# Reading the interface between a helical minibinder and an archaeal MPN domain

The target was an MPN domain-containing protein from Candidatus Hadarchaeia, and the sequence used may be just one domain of it. Its binding site was a hydrophobic patch formed by helices, strands and loops, with charged side chains and exposed backbone around it.

Target sequence: MKLRIKSSDIRKIEGHALESFPNECVGLMIGKTQKNVFETIEVVRAKNTLNSPVAFEADPQFVYDVYKDAEKRGLQLIGIYHSHPNLRAYVSARDAEFMKFWGRLVWLILGVGRDEIVERKAFMMKDGKVYEVEVEIVGS

Starting minibinder, 84 residues: MSRRKKRIKFSKAIKEVRKLVKEAAKKVDNQEEAIKYKKKLKEKFENDDDARILFFFQLNNILSRVEHKQYEKRLRRRRRRRRR

The binder's third helix made most of the starting contacts, running from target Tyr64 and Tyr67, past target Phe98, Phe101 and Trp102, to the target loop around Pro53. Its first helix touched target Tyr64, and its second lay against target Glu97.

Every effect described here rests on a computed assessment of a predicted interface, so neither structures nor outcomes were measured. Each variant was made from the working design, meaning the best one up to that point, and all mutations were in the binder.

## The aromatic patch and the neighbouring loop

In the starting binder, Lys42Ala/Phe55Arg/Tyr71Leu reduced predicted binding. Binder Lys42 and Phe55 had both rested against target Phe101, while binder Tyr71 had covered target Pro53 and Val54. The variant could not be placed reliably, so its new contacts were unknown. Disturbing nonpolar contact in separate parts of the site was a plausible cause, and the starting sequence remained the working design.

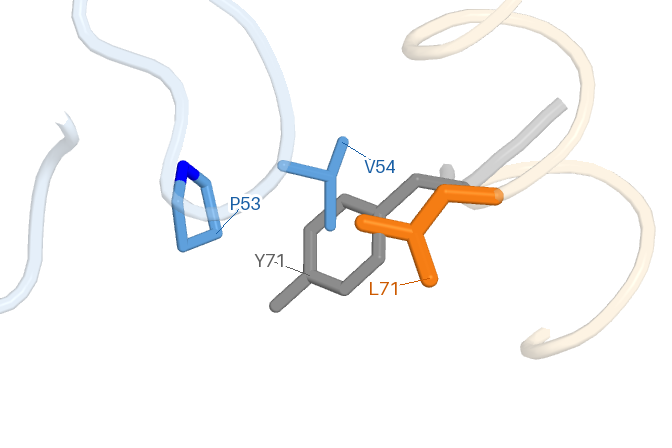
Tyr71Leu beside target Pro53 and Val54, with the old side chain gray, the new one orange and target residues blue. These views use one predicted model apiece and draw its polar contacts as dashes; the text follows the consensus of the predictions, so the two can differ.

Once Lys38Arg/Phe56Lys/Gln58Asn was introduced, the modelled interaction strengthened. Binder Arg38 kept the hydrogen bond to the backbone of target Glu97, added a salt bridge to its side chain and lay against target Phe101. Binder Lys56 retained the old ring's contacts with target Phe101 and Trp102 but not Ile80, Phe98 or Trp107, and binder Asn58 stayed on target Pro60. Elsewhere, binder Arg18 paired with target Asp59. The new charge pairs may have outweighed the lost contacts, and all three mutations were carried forward.

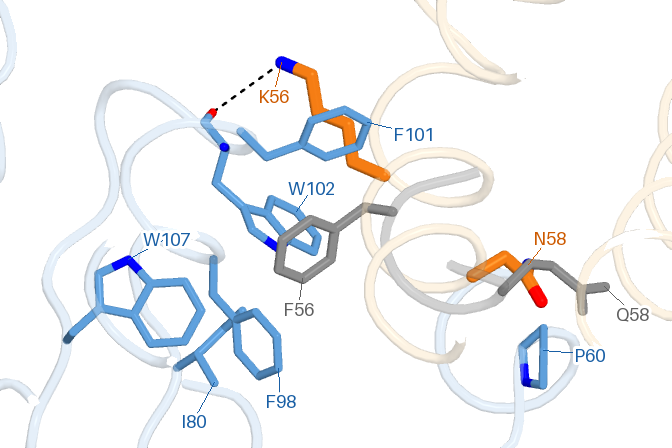
Phe56Lys and Gln58Asn with target Pro60, Ile80, Phe98, Phe101, Trp102 and Trp107.

With Ile35Val/Leu59Phe/Ser64Ala, the design became a weaker binder in the prediction. The new Val35 and Phe59 kept their predecessors' partners, target Glu97 and Phe101. Binder Ser64, however, had hydrogen-bonded to the backbone of target Phe56, and alanine only grazed that area. The missing hydroxyl was the likeliest explanation, although it was not tested alone.

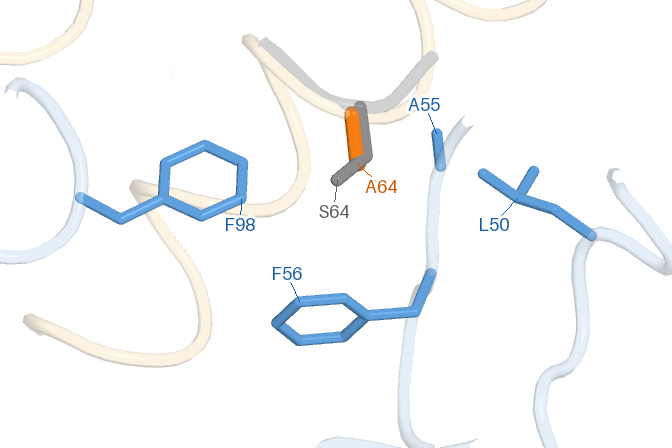
Ser64Ala with target Leu50, Ala55, Phe56 and Phe98.

## The middle of the third helix

Put simply, Ile53Phe/Leu59Glu/Asn61Pro was predicted to make the binder stick far less tightly. Binder Phe53 met target Tyr64 and Tyr67, where isoleucine had touched target Tyr67, Leu77 and Trp102. Binder Glu59 put a charge against target Phe101, and binder Pro61 lost the hydrogen bond to target Glu57. Proline also lacks the backbone NH that a helix relies on, so it may have distorted the main binding helix.

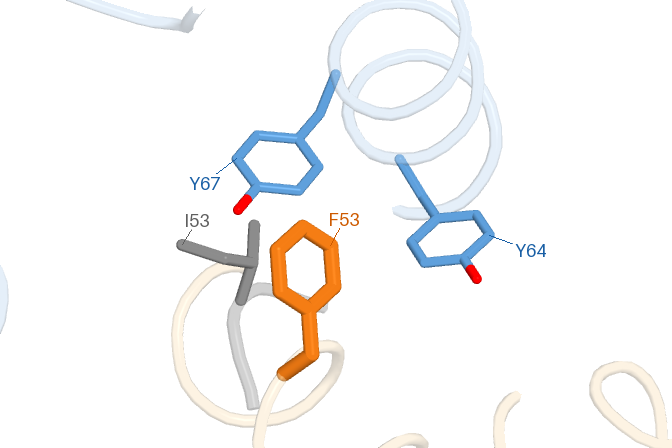
Ile53Phe with target Tyr64 and Tyr67, the old binder laid onto the new pose.

In the working design, Ile8Glu/Ile53Phe/Leu54Ile boosted predicted binding, and all three mutations were kept. Binder position 8 had no stable target contact before or after. The new Phe53 leaned on target Tyr67, and the new Ile54 held target Tyr64 while leaving Pro60. On the first helix, binder Ile14 gained target Gln61 and binder Val17 gained target Pro60, suggesting that the helices had settled differently. Phenylalanine at 53 was evidently tolerable, which cast suspicion on its companions in the preceding variant.

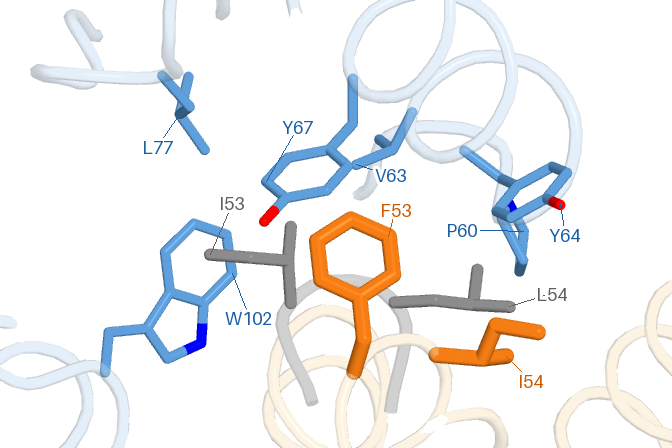
Ile53Phe and Leu54Ile with target Pro60, Val63, Tyr64, Tyr67, Leu77 and Trp102.

Once Arg52Ala/Phe57Trp/Asn60Ser was introduced, the computed interaction weakened. Binder position 52 had no steady partner either way. Binder Phe57 had sat among target Val63, Leu77 and Trp102; tryptophan left Leu77 and reached target Leu28, Phe56, Ala58 and Ile80. The shorter binder Ser60 kept target Phe98 but lost Phe101 and Trp102. Either a poorly fitting indole or the reduced reach of serine could have been responsible.

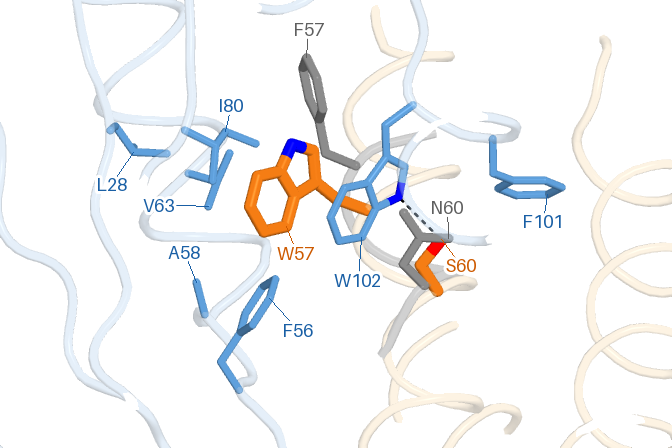
Phe57Trp and Asn60Ser with target Leu28, Phe56, Ala58, Val63, Ile80, Phe101 and Trp102.

With Gln31Leu/Phe57Trp/His68Asp, the design became a weaker predicted binder. Binder Leu31 settled against target Ala93 and Arg94, where glutamine had only brushed Arg94. Binder Trp57 hydrogen-bonded to the backbone of target Ala58 but again left Leu77. Binder Asp68 kept histidine's hydrogen bond to target Ser52 without its packing, and binder Glu67 slipped off target Val54 and Ala55. The added contacts apparently did not repay what was disturbed.

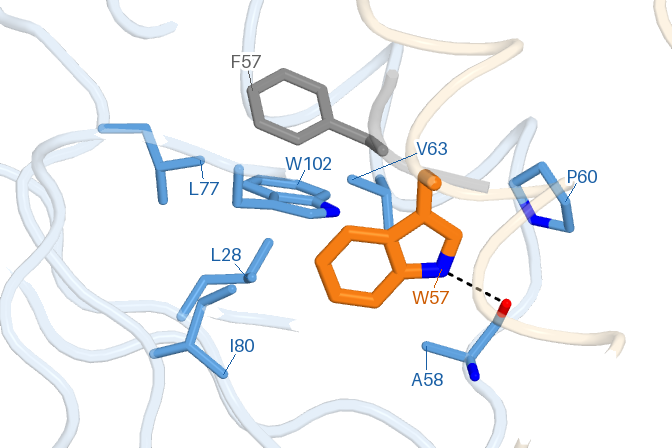
Phe57Trp with target Leu28, Ala58, Pro60, Val63, Leu77, Ile80 and Trp102.

## The second helix and target Glu97

Ile14Tyr/Arg38Lys/Asn58Phe made the modelled binder stick much less tightly. Binder Ile14 had fitted against target Pro60, Gln61 and Tyr64, whereas tyrosine merely skimmed target Asp59 and Gln61. Binder Lys38 kept the salt bridge to target Glu97 but lost the backbone hydrogen bond. Binder Phe58 stayed on target Pro60, while binder Val17 and Arg18 lost their respective holds on target Pro60 and Asp59. The bulky rings may have pushed the first helix away.

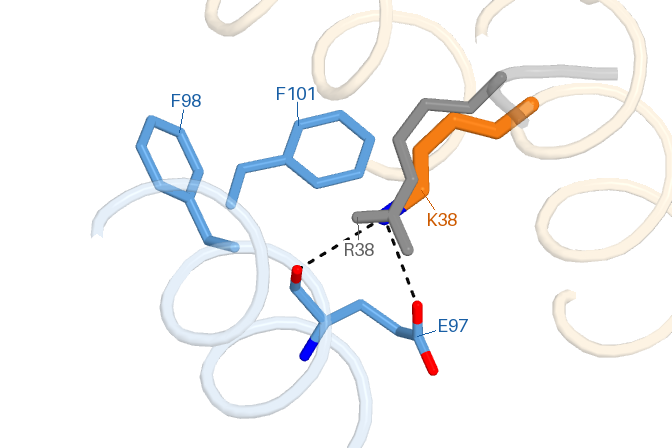
Arg38Lys with target Glu97, Phe98 and Phe101.

In this binder, Arg38Leu/Asn61Ser/Tyr71Ala sharply reduced predicted binding. No dependable model of the complex emerged, so only the old contacts offered clues. Leucine could not reproduce arginine's polar bonds to target Glu97, serine had less reach toward target Glu57, and alanine had no ring to cover target Pro53 and Val54. Any of these could have contributed.

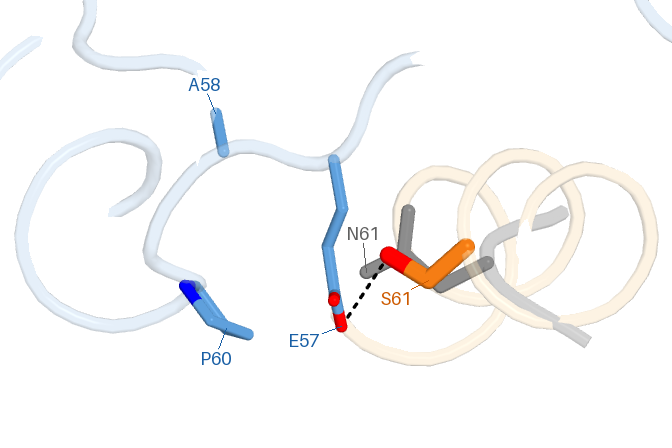
Asn61Ser with target Glu57, Ala58 and Pro60.

Once Arg38Phe/Ser64Val/Glu67Asp was introduced, the predicted interaction weakened greatly. The binder's placement was again uncertain. Phenylalanine removed the charge facing target Glu97, and valine removed the hydroxyl that had bonded to the backbone of target Phe56. Binder Glu67 had formed a salt bridge with target Arg94, which the shorter aspartate may have struggled to reach.

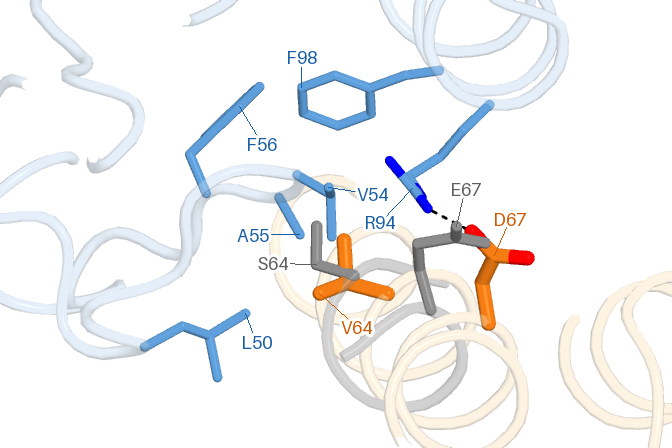
Ser64Val and Glu67Asp with target Leu50, Val54, Ala55, Phe56, Arg94 and Phe98.

With Gln31Arg/Arg38Asp/Phe57Met, the design became a far weaker binder in the model. Binder Asp38 still touched target Phe101 but lost arginine's bonds to target Glu97, which it probably repelled. The new Arg31 reached that glutamate without forming a salt bridge. Binder Met57 kept target Val63 and Trp102 and traded Leu77 for Ala58 and Pro60, putting a flexible chain where a rigid ring had been.

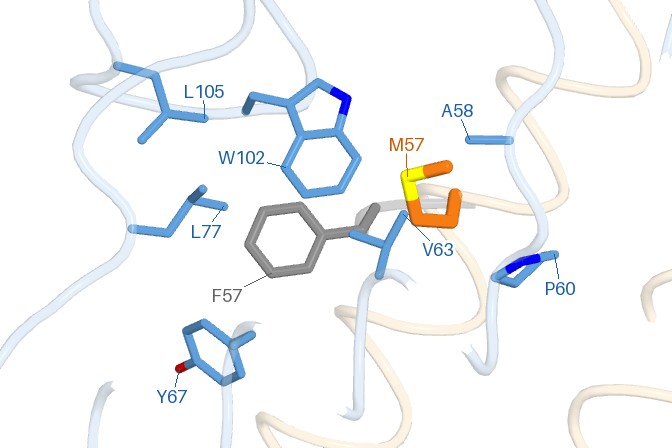
Phe57Met with target Ala58, Pro60, Val63, Tyr67, Leu77, Trp102 and Leu105.

## The first helix and target Tyr64

Put simply, Phe10Val/Ile14Leu/Gln31Leu was predicted to make the binder stick more tightly, and this became the working design. Binder Val10 kept contact with target Tyr64, binder Leu14 held target Pro60 and Gln61 while releasing Tyr64, and binder Leu31 met target Ala93. Binder Asp50 gained a hydrogen bond to target Tyr64 and nestled against it and Lys68. Less bulk around that tyrosine may have made room for the aspartate, though no mutation could be credited alone.

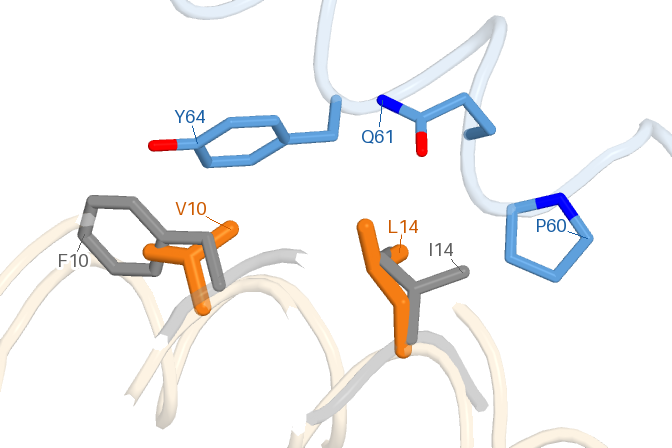
Ile14Leu and Phe10Val with target Pro60, Gln61 and Tyr64.

## Facing target Phe98, Phe101 and Trp102

In this binder, Phe57Trp/Asn60Ser/Ser64Ile greatly reduced computed binding. Binder Phe57 by now contacted target Leu28, Val63, Leu77, Ile80 and Trp102, and tryptophan exchanged Leu28 and Leu77 for target Ala58 and Pro60. Binder Ser60 again reached only target Phe98. Binder Ile64 touched target Phe56, Arg94 and Phe98 but gave up the backbone hydrogen bond, possibly leaving a polar group covered without a partner.

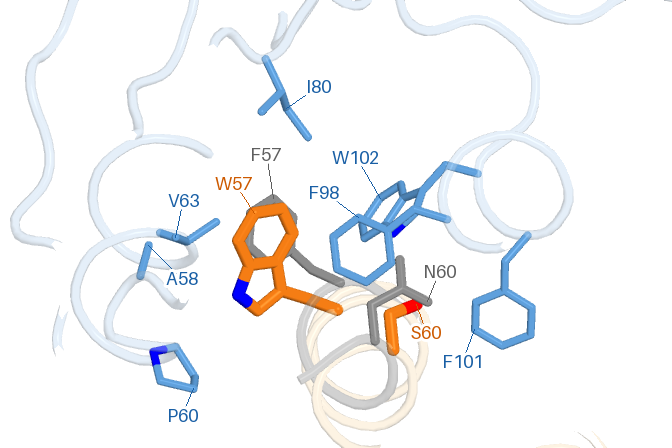
Phe57Trp and Asn60Ser with target Ala58, Pro60, Val63, Ile80, Phe98, Phe101 and Trp102.

Once Phe57Trp/Leu59Met/Leu63Phe was introduced, the modelled interaction weakened sharply. Binder Met59 stayed on target Phe101, and binder Phe63 kept leucine's partners, target Arg94, Glu97 and Phe98. Binder Trp57 bonded to the backbone of target Ala58 and once more lost Leu77. Every variant carrying this tryptophan had fallen behind, suggesting that the pocket suited the smaller ring.

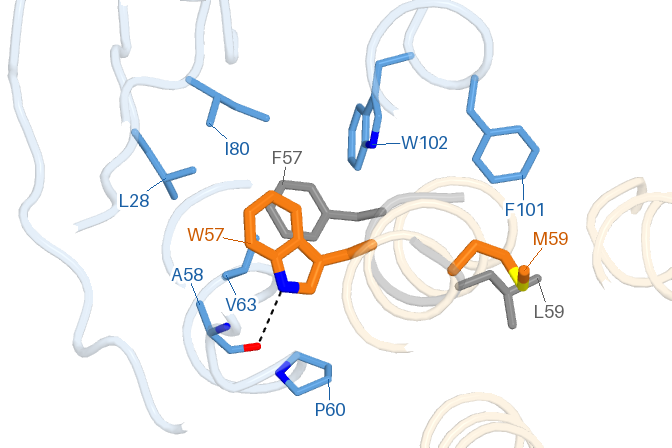
Phe57Trp and Leu59Met with target Leu28, Ala58, Pro60, Val63, Ile80, Phe101 and Trp102.

With Leu59Met/Asn60Ser/Arg78Gly, the design became a much weaker predicted binder. Binder Met59 kept target Phe101, while binder Ser60 lost target Phe101 and Trp102. Binder position 78 had no lasting contact as either residue. Glycine may have loosened the helix, but the contacts did not explain so large a drop.

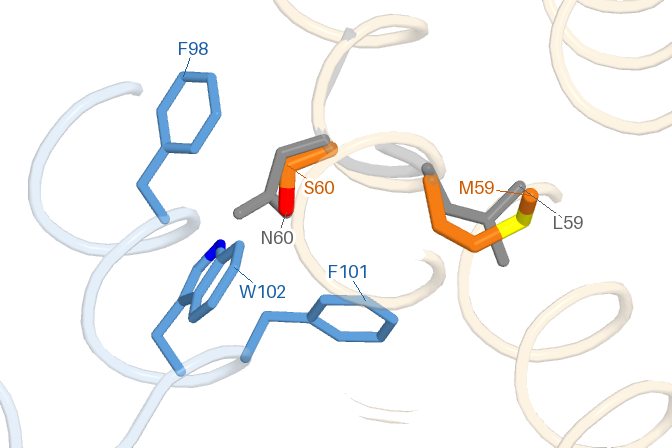
Asn60Ser and Leu59Met with target Phe98, Phe101 and Trp102.

Leu59Met/Asn60Ser/Leu63Phe left the binder predicted to stick about as before, and it was not adopted. Binder Met59 came away from target Phe101, binder Ser60 touched only target Phe98, and binder Phe63 moved from target Arg94 and Phe98 to Phe101 while keeping Glu97. That ring may have covered what the other side chains vacated. Binder Arg38 also lost its bonds to target Glu97 without an evident net cost, so those bonds were not indispensable in every setting.

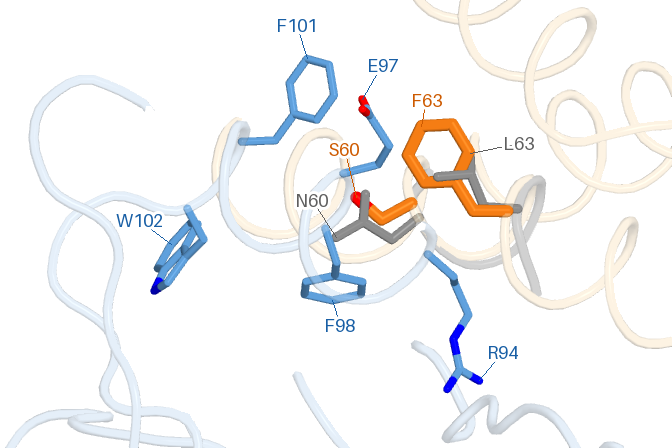
Leu63Phe and Asn60Ser with target Arg94, Glu97, Phe98, Phe101 and Trp102.

## The charged rim

In the working design, Leu14Met/Ile35Leu/Arg38Tyr strongly reduced predicted binding. Binder Met14 retained target Pro60 and Gln61, and binder Leu35 retained target Glu97. The clearest change was at binder Tyr38, which lay against target Phe101 but no longer engaged Glu97. An aromatic ring seemed to replace only the nonpolar part of arginine's role.

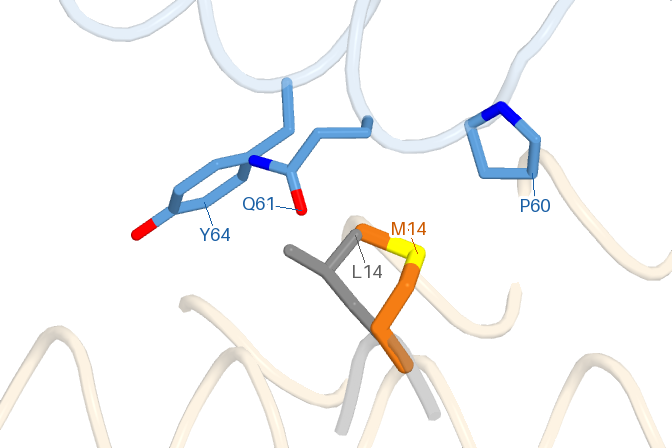
Leu14Met with target Pro60, Gln61 and Tyr64.

Once Ile35Leu/Asp50Glu/Leu63Pro was introduced, the computed interaction became far weaker. Binder Leu35 still touched target Glu97. Binder Glu50 preserved the hydrogen bond to target Tyr64 and the salt bridge to target Lys68, but lost close packing with them and remained near the like-charged target Glu71. Binder Pro63 kept target Phe98 while losing Arg94 and Glu97, and a proline within the binding helix was again a reasonable suspect.

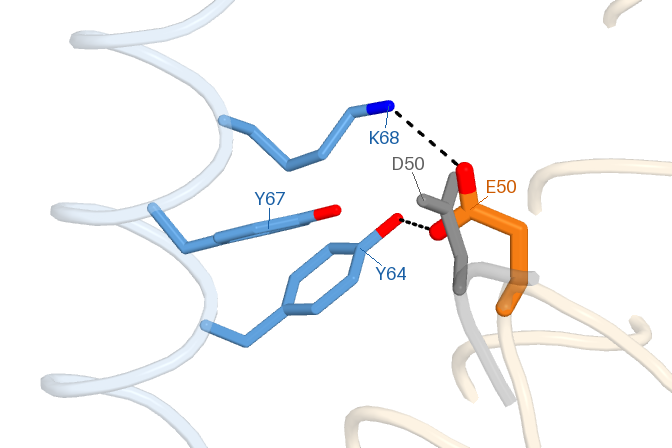
Asp50Glu with target Tyr64, Tyr67 and Lys68.

With Val17Thr/Leu41Tyr/Asn61Ile, the design became a far weaker binder in the prediction. Binder Thr17 lost valine's light touch on target Pro60, and binder position 41 had no steady target contact either way. Binder Ile61 stayed beside target Glu57 and added Pro60. Meanwhile binder Leu14 left target Gln61, and binder Arg18 left target Asp59 and Pro60. Altered packing among the binder's own helices may have displaced the first one.

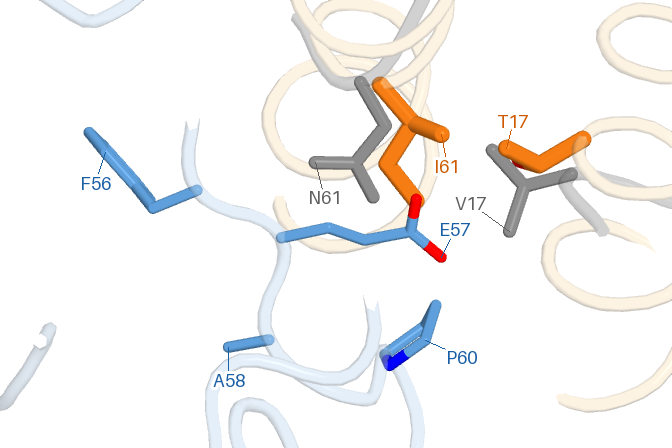
Asn61Ile and Val17Thr with target Phe56, Glu57, Ala58 and Pro60.

## The whole interface

The best design overall was the one completed by Phe10Val/Ile14Leu/Gln31Leu, on top of Lys38Arg/Phe56Lys/Gln58Asn and Ile8Glu/Ile53Phe/Leu54Ile. Its predicted binding was far better than that of the start, and its interface was modelled with confidence.

Final sequence: MSRRKKREKVSKALKEVRKLVKEAAKKVDNLEEAIKYRKKLKEKFENDDDARFIFKFNLNNILSRVEHKQYEKRLRRRRRRRRR

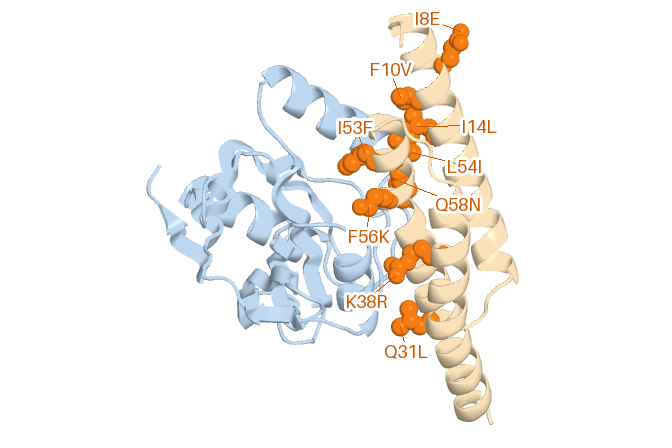
The final complex, with the target pale blue, the binder pale orange and side chains that differ from the start as orange spheres.

Because mutations came in groups, preferences at single positions remained inferences. At the centre, the predictions favored phenylalanine at binder position 57, in the pocket formed by target Leu28, Val63, Leu77, Ile80 and Trp102. Binder Phe53 and Ile54 covered target Tyr67 and Tyr64, while binder Leu59, Asn60 and Leu63 lined the patch of target Phe98, Phe101 and Trp102. Aliphatic side chains suited binder positions 10, 14 and 31, and tyrosine at binder position 71 suited target Pro53 and Val54.

Around that centre, the predictions favored matched polar partners: binder Arg38 with target Glu97, binder Arg18 with target Asp59, binder Asp50 with target Tyr64 and Lys68, binder Glu67 with target Arg94, and the hydroxyl of binder Ser64 with the backbone of target Phe56. They disfavored binder variants that replaced Arg38, put tryptophan or methionine at 57, made 64 nonpolar, or placed proline or glycine in the third helix, even when a new side chain touched more of the target.